The target was a bacterial HTH HARE-type domain-containing protein.

Target sequence: MSARDDLVTAARSLRDQGMTAFSLADLLATARRYGSTFPDPELKKALEAVIASPDDAAQDHDVFVEVRKGWYRLRR

Starting minibinder sequence: MTKKEALKKAKRVRKKFEELMKKKKKIYVLAGDVVLDPYGLYEIPFRPKGSTDEKDTLFVYIDADDGEVIPLYYEDGEMKLLKNVQ

In silico complex, binder last:
Amino acid sequence: MSARDDLVTAARSLRDQGMTAFSLADLLATARRYGSTFPDPELKKALEAVIASPDDAAQDHDVFVEVRKGWYRLRR
Amino acid sequence: MTKKEALKKAKRVRKKFEELMKKKKKIYVLAGDVVLDPYGLYEIPFRPKGSTDEKDTLFVYIDADDGEVIPLYYEDGEMKLLKNVQ
């Protein structure tokens, strides 16, 4: 289980609640609510790494993008 | 996705945005060019027919990569999200 996996789980939950986009704070709080034990800095670093270098070749369906400053969504 | 495709989709979803924002008594028409912003979203402006007030503009945002409608709007300089846009 990775920080990225925890973020994806959190983002899917937010989307299921009707939040197509979400803030960094909401994403981190949701990850912790679903049991993530990664520190906030590690979760933030994992998010930034996915955005800066999308892993489309290795992961087909779960790519984070920034839609405005501080607002993100999970692209499917 | 091209600007032409984004405009076509924006016209289809604009009706839903009008209903959600309780503006269904007005007829909205395209008010300007489709613009691609730095975040990769097309910004498509609509305004009530006959309005010359730029403050009446309704923007539709569409992700240029996957065509997803992003239900963002600004109120008093703050970005907000329209919930349950389908």
């Amino acid at each position: 289980m990775s920080a990225r996996d925890d973020l994806v789980t959190a983002a899917r939950s937010l989307r299921d609640q009707g939040m197509t986009a979400f803030s960094l704070a909401d994403l981190l709080a949701t990850a912790r609510r679903y049991g993530s034990t990664f520190p906030d800095p590690e979760l933030k670093k994992a998010l930034e790494a996915v955005i800066a270098s999308p892993d489309d070749a290795a992961q087909d369906h779960d790519v984070f993008v920034e839609v405005r400053k501080g607002w993100y969504r999970l692209r499917r | 996705m091209t600007k032409k495709e984004a405009l076509k989709k924006a016209k289809r979803v604009r009706k839903k945005f009008e209903e959600l924002m309780k503006k269904k008594k007005k007829i909205y028409v395209l008010a300007g060019d489709v613009v691609l912003d730095p975040y990769g979203l097309y910004e498509i402006p609509f305004r009530p027919k006959g309005s010359t007030d730029e403050k009446d503009t309704l923007f539709v945002y569409i992700d240029a990569d996957d065509g997803e409608v992003i239900p963002l709007y600004y109120e008093d300089g703050e970005m907000k999200l329209l919930k349950n846009v389908q």

All structures and effects on binding described here were a computational model's estimates, presumably reasonable but never measured.

The first design applied Asp63Trp+Tyr74Leu+Met79Ile to the starting binder, which served as the parent sequence. The parent had no reliable placement on the target, so these three strand residues had no assignable contacts. The variant showed poorer predicted binding. Its placement was also uncertain, leaving the decline unexplained.

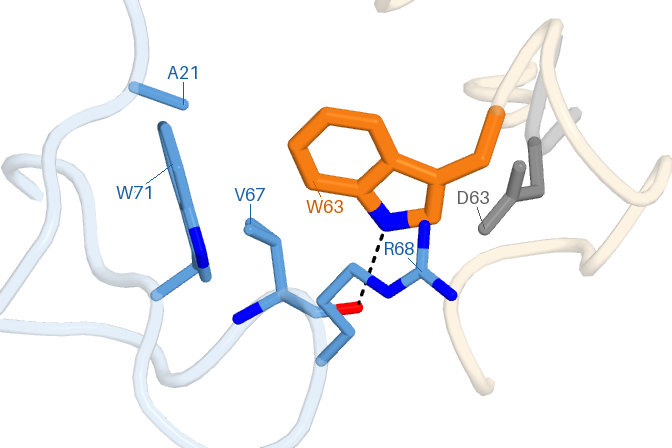
Asp63Trp near target Ala21, Val67, Arg68 and Trp71, with the old binder overlaid on the new pose, the old side chain gray, the new one orange and target residues blue. The close-ups each come from a single predicted structure, whose polar contacts are dashed; the text follows the consensus of the predictions, so the two can differ.

Asp65Pro+Leu72Phe+Leu81Lys changed a loop aspartate and two strand leucines, none with a known partner. This variant was predicted to bind less strongly than the parent. Proline restricts a loop and lysine adds charge, but without a dependable complex neither could be blamed.

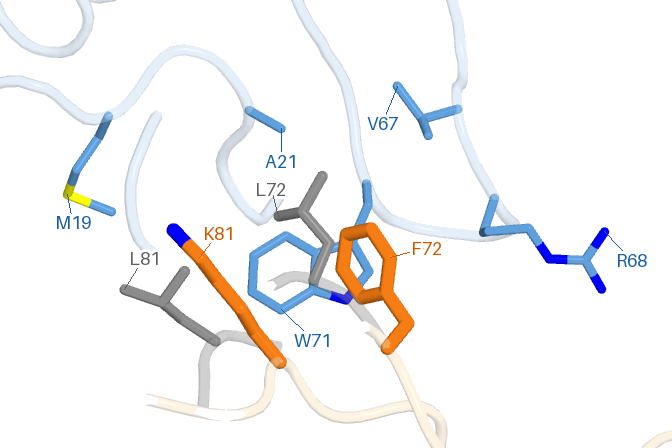
Leu81Lys and Leu72Phe in an overlay on the new pose, with target Met19, Ala21, Val67, Arg68 and Trp71.

Leu41Met+Ile70Phe+Leu72Tyr replaced three aliphatic strand residues, again without defined contacts. If these swaps were made, the model suggested, binding would be compromised. The two added aromatic rings did not settle the binder on any site.

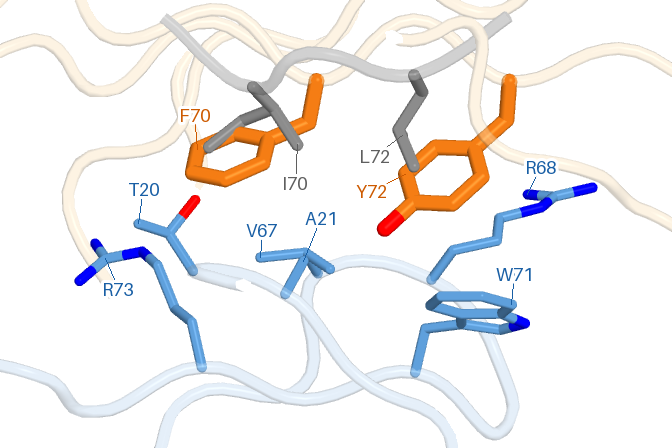
Ile70Phe and Leu72Tyr with target Thr20, Ala21, Val67, Arg68, Trp71 and Arg73.

Glu68Ala+Leu72His+Asn84Phe altered two strand positions and a loop position of the same unplaced parent. The variant was expected to show weaker binding. No trustworthy interface emerged to suggest why.

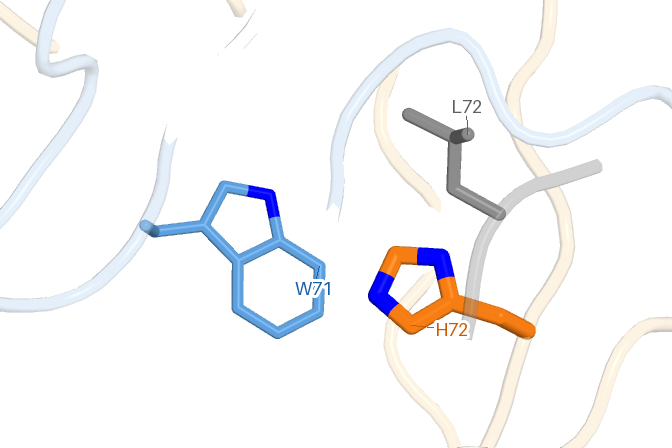
Leu72His in an overlay on the new pose, with target Trp71.

Leu72Pro+Asn84Glu revisited two of those positions, whose partners remained unknown. The design showed poorer computed binding and no definite placement. Proline lacks the backbone NH used in strand pairing and may have disturbed the sheet, although the designs with other residues at position 72 had also fallen short.

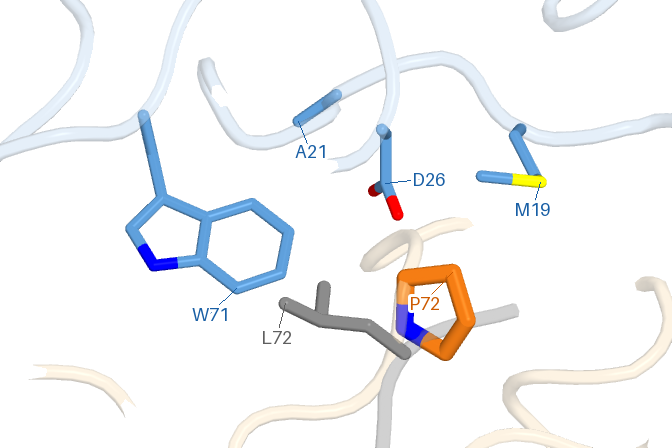
Leu72Pro in an overlay on the new pose, with target Met19, Ala21, Asp26 and Trp71.

Asp63Glu+Asp66Gln+Ile70Lys lengthened a strand acid, neutralized a loop acid and put a charge in place of a strand isoleucine. None had established contacts. The variant probably bound less strongly, according to the prediction. Its position on the target was too doubtful to interpret, and the starting binder remained the parent sequence.

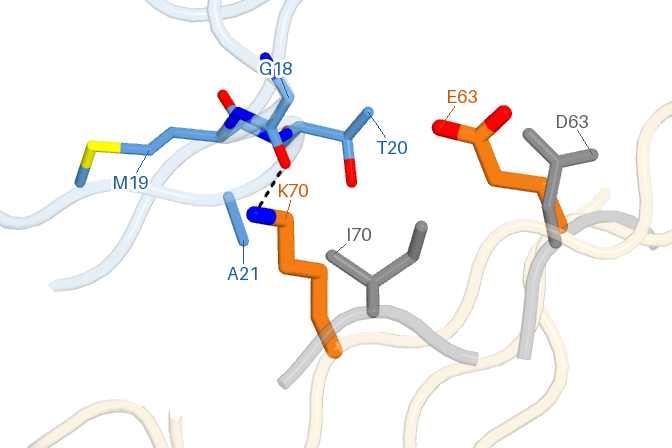
Ile70Lys and Asp63Glu in an overlay on the new pose, with target Gly18, Met19, Thr20 and Ala21.

Tyr39Phe+Ala64Lys+Asp66Ala changed three loop residues, likewise without known partners. With these swaps, predicted binding was greatly improved, and the binder took up a well-defined position. Phe39 lay against target Ala52, Ser53, Pro54 and Val65, whereas Lys64 and Ala66 made no consistent contact. Removing the tyrosine hydroxyl plausibly suited this largely nonpolar patch, where a buried polar group might lack a partner. The other two swaps could have helped through loop shape or overall charge, so the credit could not be divided. All three were carried into the new parent sequence.

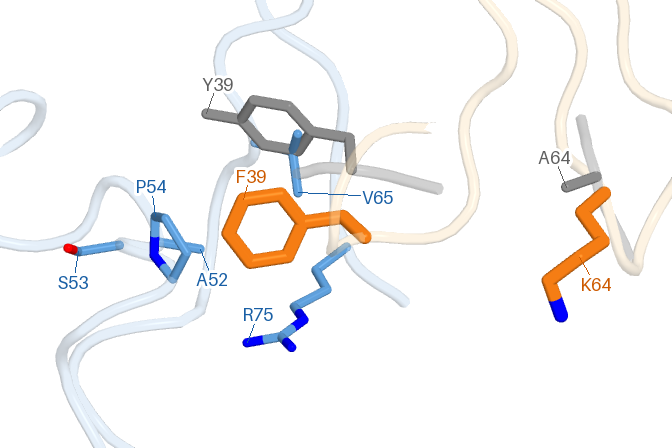
Tyr39Phe and Ala64Lys in an overlay on the new pose, with target Ala52, Ser53, Pro54, Val65 and Arg75.

The next design was Leu41Ala+Ile70Thr+Leu81Met, all on strands. In the parent, Leu41 rested on target Val67 and Arg73, Ile70 on target Thr20 and Ala21, and Leu81 on target Met19 and Trp71. The variant was expected to bind more weakly than the parent. Ala41 only grazed target Arg73, Thr70 hydrogen-bonded to target Thr20 but left Ala21, and Met81 extended its contacts to both of those residues. The Phe39 backbone gained a hydrogen bond to target Arg73, but binder Asp63 lost its salt bridge to that arginine, and binder Tyr61 lost its hydrogen bond to target Arg68. The new interactions apparently did not repay the lost packing and polar links.

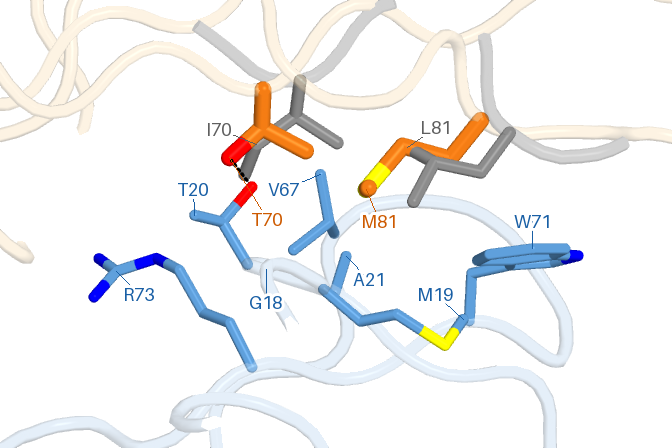
Leu81Met and Ile70Thr with target residues including Met19, Thr20, Ala21 and Trp71.

Lys26Leu+Lys83Arg replaced two loop lysines. Lys26 had no persistent contact, and Lys83 just brushed target Met19. The variant showed better predicted binding. Arg83 lay against target Met19 and hydrogen-bonded to the backbone of target Gln17, while Leu26 stayed out of the interface. Arginine's longer reach and broad, hydrogen-donating tip offered a likely explanation, although an indirect effect of Leu26 could not be excluded. Both swaps joined the parent sequence.

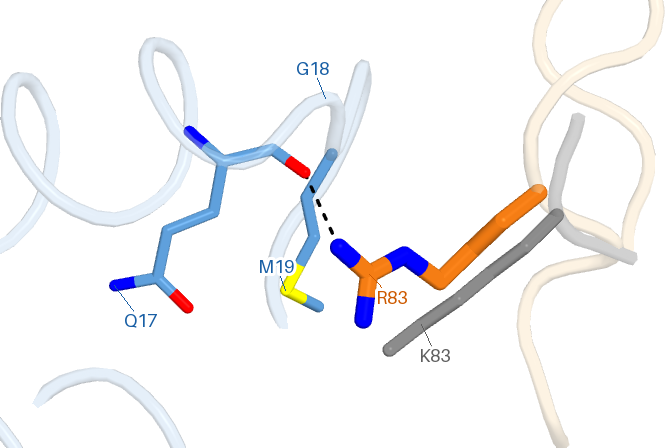
Lys83Arg with target Gln17, Gly18 and Met19.

Phe39Leu+Tyr61Ser+Glu68Lys involved the loop phenylalanine on the target's Pro54 patch and two strand residues. Tyr61 touched target Val67 and Arg68, hydrogen-bonding to the latter, and Glu68 touched target Thr20. This variant was predicted to bind far less strongly. Leu39 kept only target Ala52 and Pro54, Ser61 scarcely reached target Val67, and Lys68, still on Thr20, brought a positive charge near target Arg15. Binder Glu54 also lost its salt bridge with target Arg68. The removal of two rings and the charge repulsion may each have contributed.

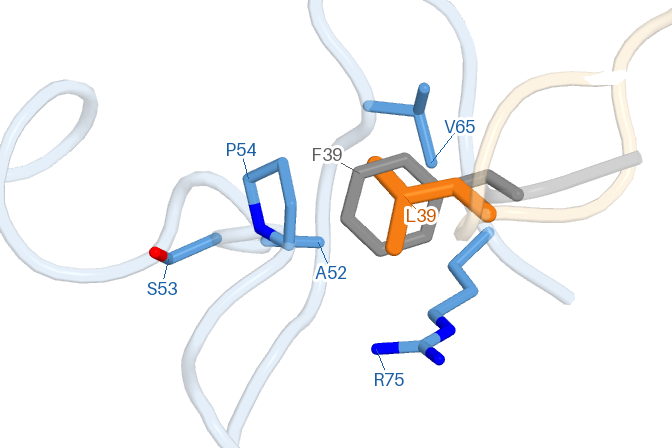
Phe39Leu with target Ala52, Ser53, Pro54, Val65 and Arg75.

Asp63Asn+Ile70Val made two conservative strand swaps. Asp63 formed a salt bridge with target Arg73, and Ile70 covered target Thr20 and Ala21. If both were made, binding would be severely compromised, according to the model. Val70 retained the same partners, but Asn63 hardly met the arginine. Loss of the charge pair was therefore the likelier cause, since asparagine keeps aspartate's size without its charge, though neither swap was tested alone.

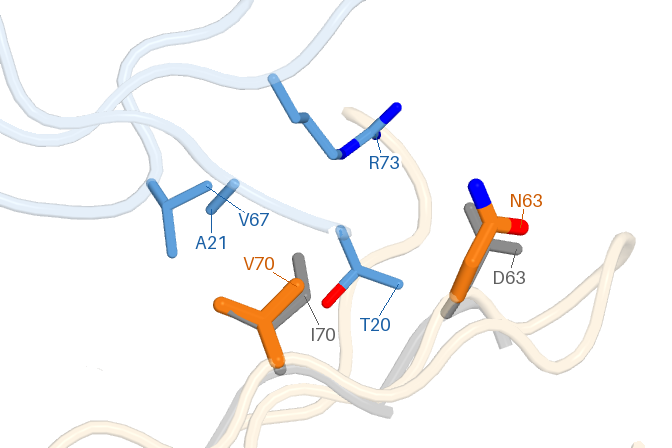
Ile70Val and Asp63Asn with target Thr20, Ala21, Val67 and Arg73.

Asp76Gly+Leu82Phe changed two loop residues that made no regular contact with the target. The variant was expected to show much weaker binding than the parent sequence. Neither new residue engaged the target, and binder Ile70 even gained a contact with target Val67. The contacts did not explain the loss, which might have arisen within the binder's own fold.

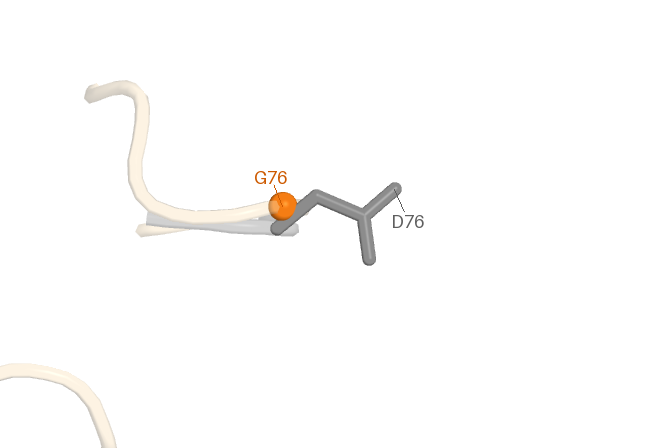
Asp76Gly, with no target residue near enough to be drawn.

In Glu68Asp+Lys80Met, both on strands, the original glutamate leaned on target Thr20 and the lysine skimmed target Trp71. The design showed poorer modelled binding. Met80 remained just as peripheral, Asp68 nearly lost target Thr20, and binder Leu72 came away from target Arg68. The shorter acid may have lacked the necessary reach.

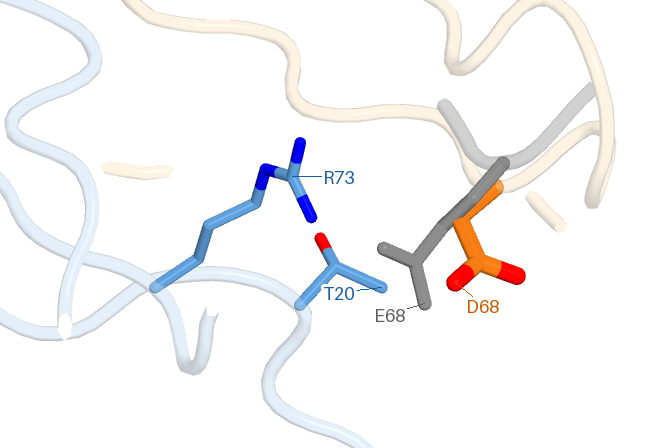
Glu68Asp with target Thr20 and Arg73.

Tyr61Asn+Glu68Tyr+Leu81Arg spanned three strands. Tyr61 had engaged target Val67 and Arg68, Glu68 target Thr20, and Leu81 target Met19 and Trp71. The variant was computed to bind much less strongly and could no longer be placed reliably. No new contacts could be read, but removing a ring and bringing a charge to a nonpolar patch were plausible causes.

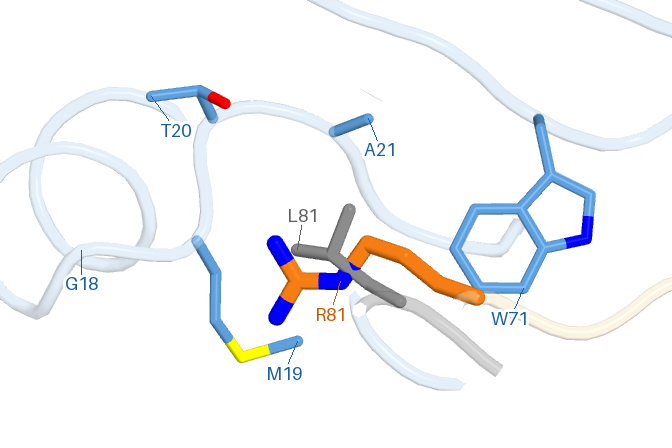
Leu81Arg with target Gly18, Met19, Thr20, Ala21 and Trp71.

Pro38Asn+Tyr61Val replaced a loop proline that sat against target Pro54 and the strand tyrosine that held target Val67 and Arg68. With this pair of swaps, binding was predicted to suffer. Asn38 hydrogen-bonded to the backbone of target Pro54, but Val61 made no lasting contact, and binder Leu41 and Ile70 parted from target Val67 and Ala21, respectively. A new salt bridge from binder Glu68 to target Arg73 apparently did not compensate. As with serine and asparagine, the smaller residue at position 61 probably could not do the tyrosine's work.

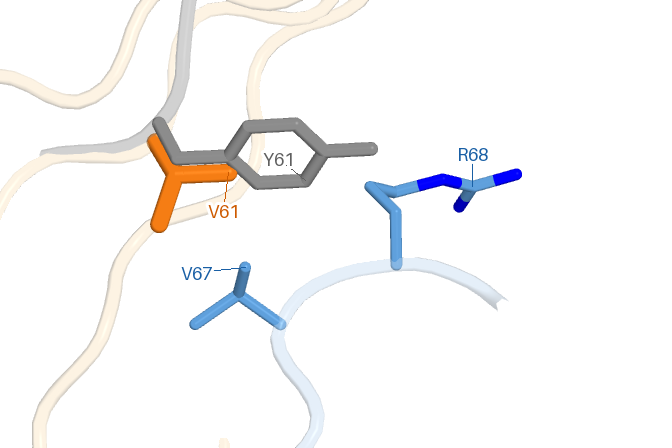
Tyr61Val with target Val67 and Arg68.

Glu68Tyr+Leu72Ala+Gln86Met altered two residues of one strand and the end of the chain. Glu68 contacted target Thr20, Gln86 touched it lightly, and Leu72 lay across target Arg68 and Trp71. The variant was expected to bind far more weakly than the parent, and its placement became uncertain. Trimming the leucine may have removed important packing, but both designs containing Tyr68 had lost their placement, so that swap was also suspect.

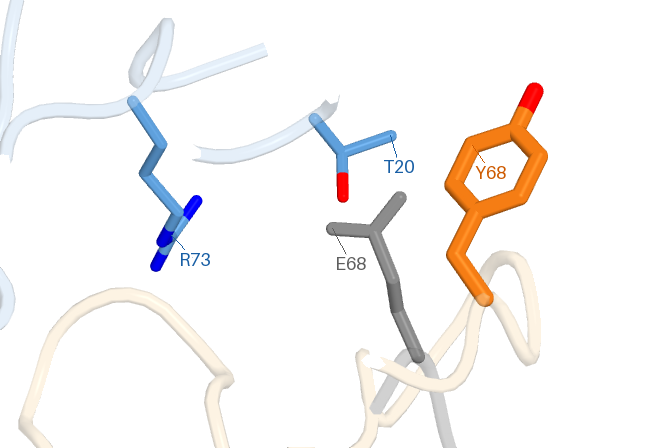
Glu68Tyr with target Thr20 and Arg73.

The best design overall carried Lys26Leu+Tyr39Phe+Ala64Lys+Asp66Ala+Lys83Arg. It had a confidently modelled interface and was predicted to bind far better than the starting binder.

Final sequence: MTKKEALKKAKRVRKKFEELMKKKKLIYVLAGDVVLDPFGLYEIPFRPKGSTDEKDTLFVYIDKDAGEVIPLYYEDGEMKLLRNVQ

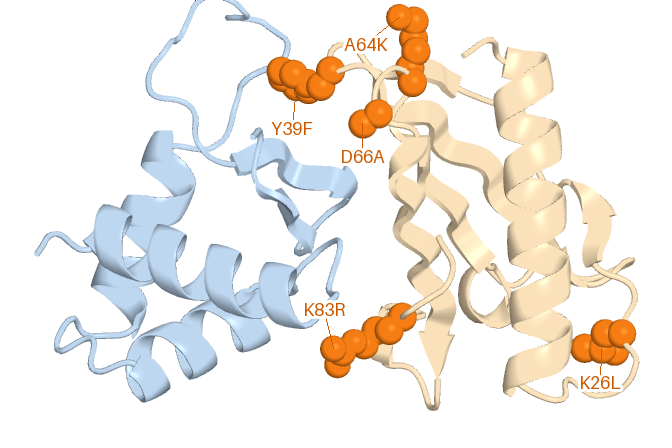
The whole final complex, with the target pale blue, the binder pale orange and the side chains that differ from the start as orange spheres.

For this target, the predictions favored a binder sheet with a nonpolar face, supported by charge pairs and flanking loops. Binder Pro38 and an aromatic Phe39 covered the patch around target Pro54. Sizeable hydrophobic side chains supplied much of the remaining packing: Leu41 on target Val67, Ile70 on target Thr20 and Ala21, Leu72 and Met79 on target Arg68 and Trp71, and Leu81 on target Met19 and Trp71. Target Arg68 was also met by the rings of binder Phe59 and Tyr61 and the charge of binder Glu54, while target Arg73 paired with binder Asp63. Binder Glu68 and the Val69 backbone held target Thr20, and binder Arg83 reached the backbone of target Gln17.

Because every design combined swaps, these preferences remained inferences. The predictions disfavored designs that shrank the rings at binder positions 39 and 61, neutralized Asp63, replaced Glu68, or put small or charged residues into the hydrophobic face. They also gave reason for care at loop positions 76 and 82, which lay outside the contacts yet proved costly to change together.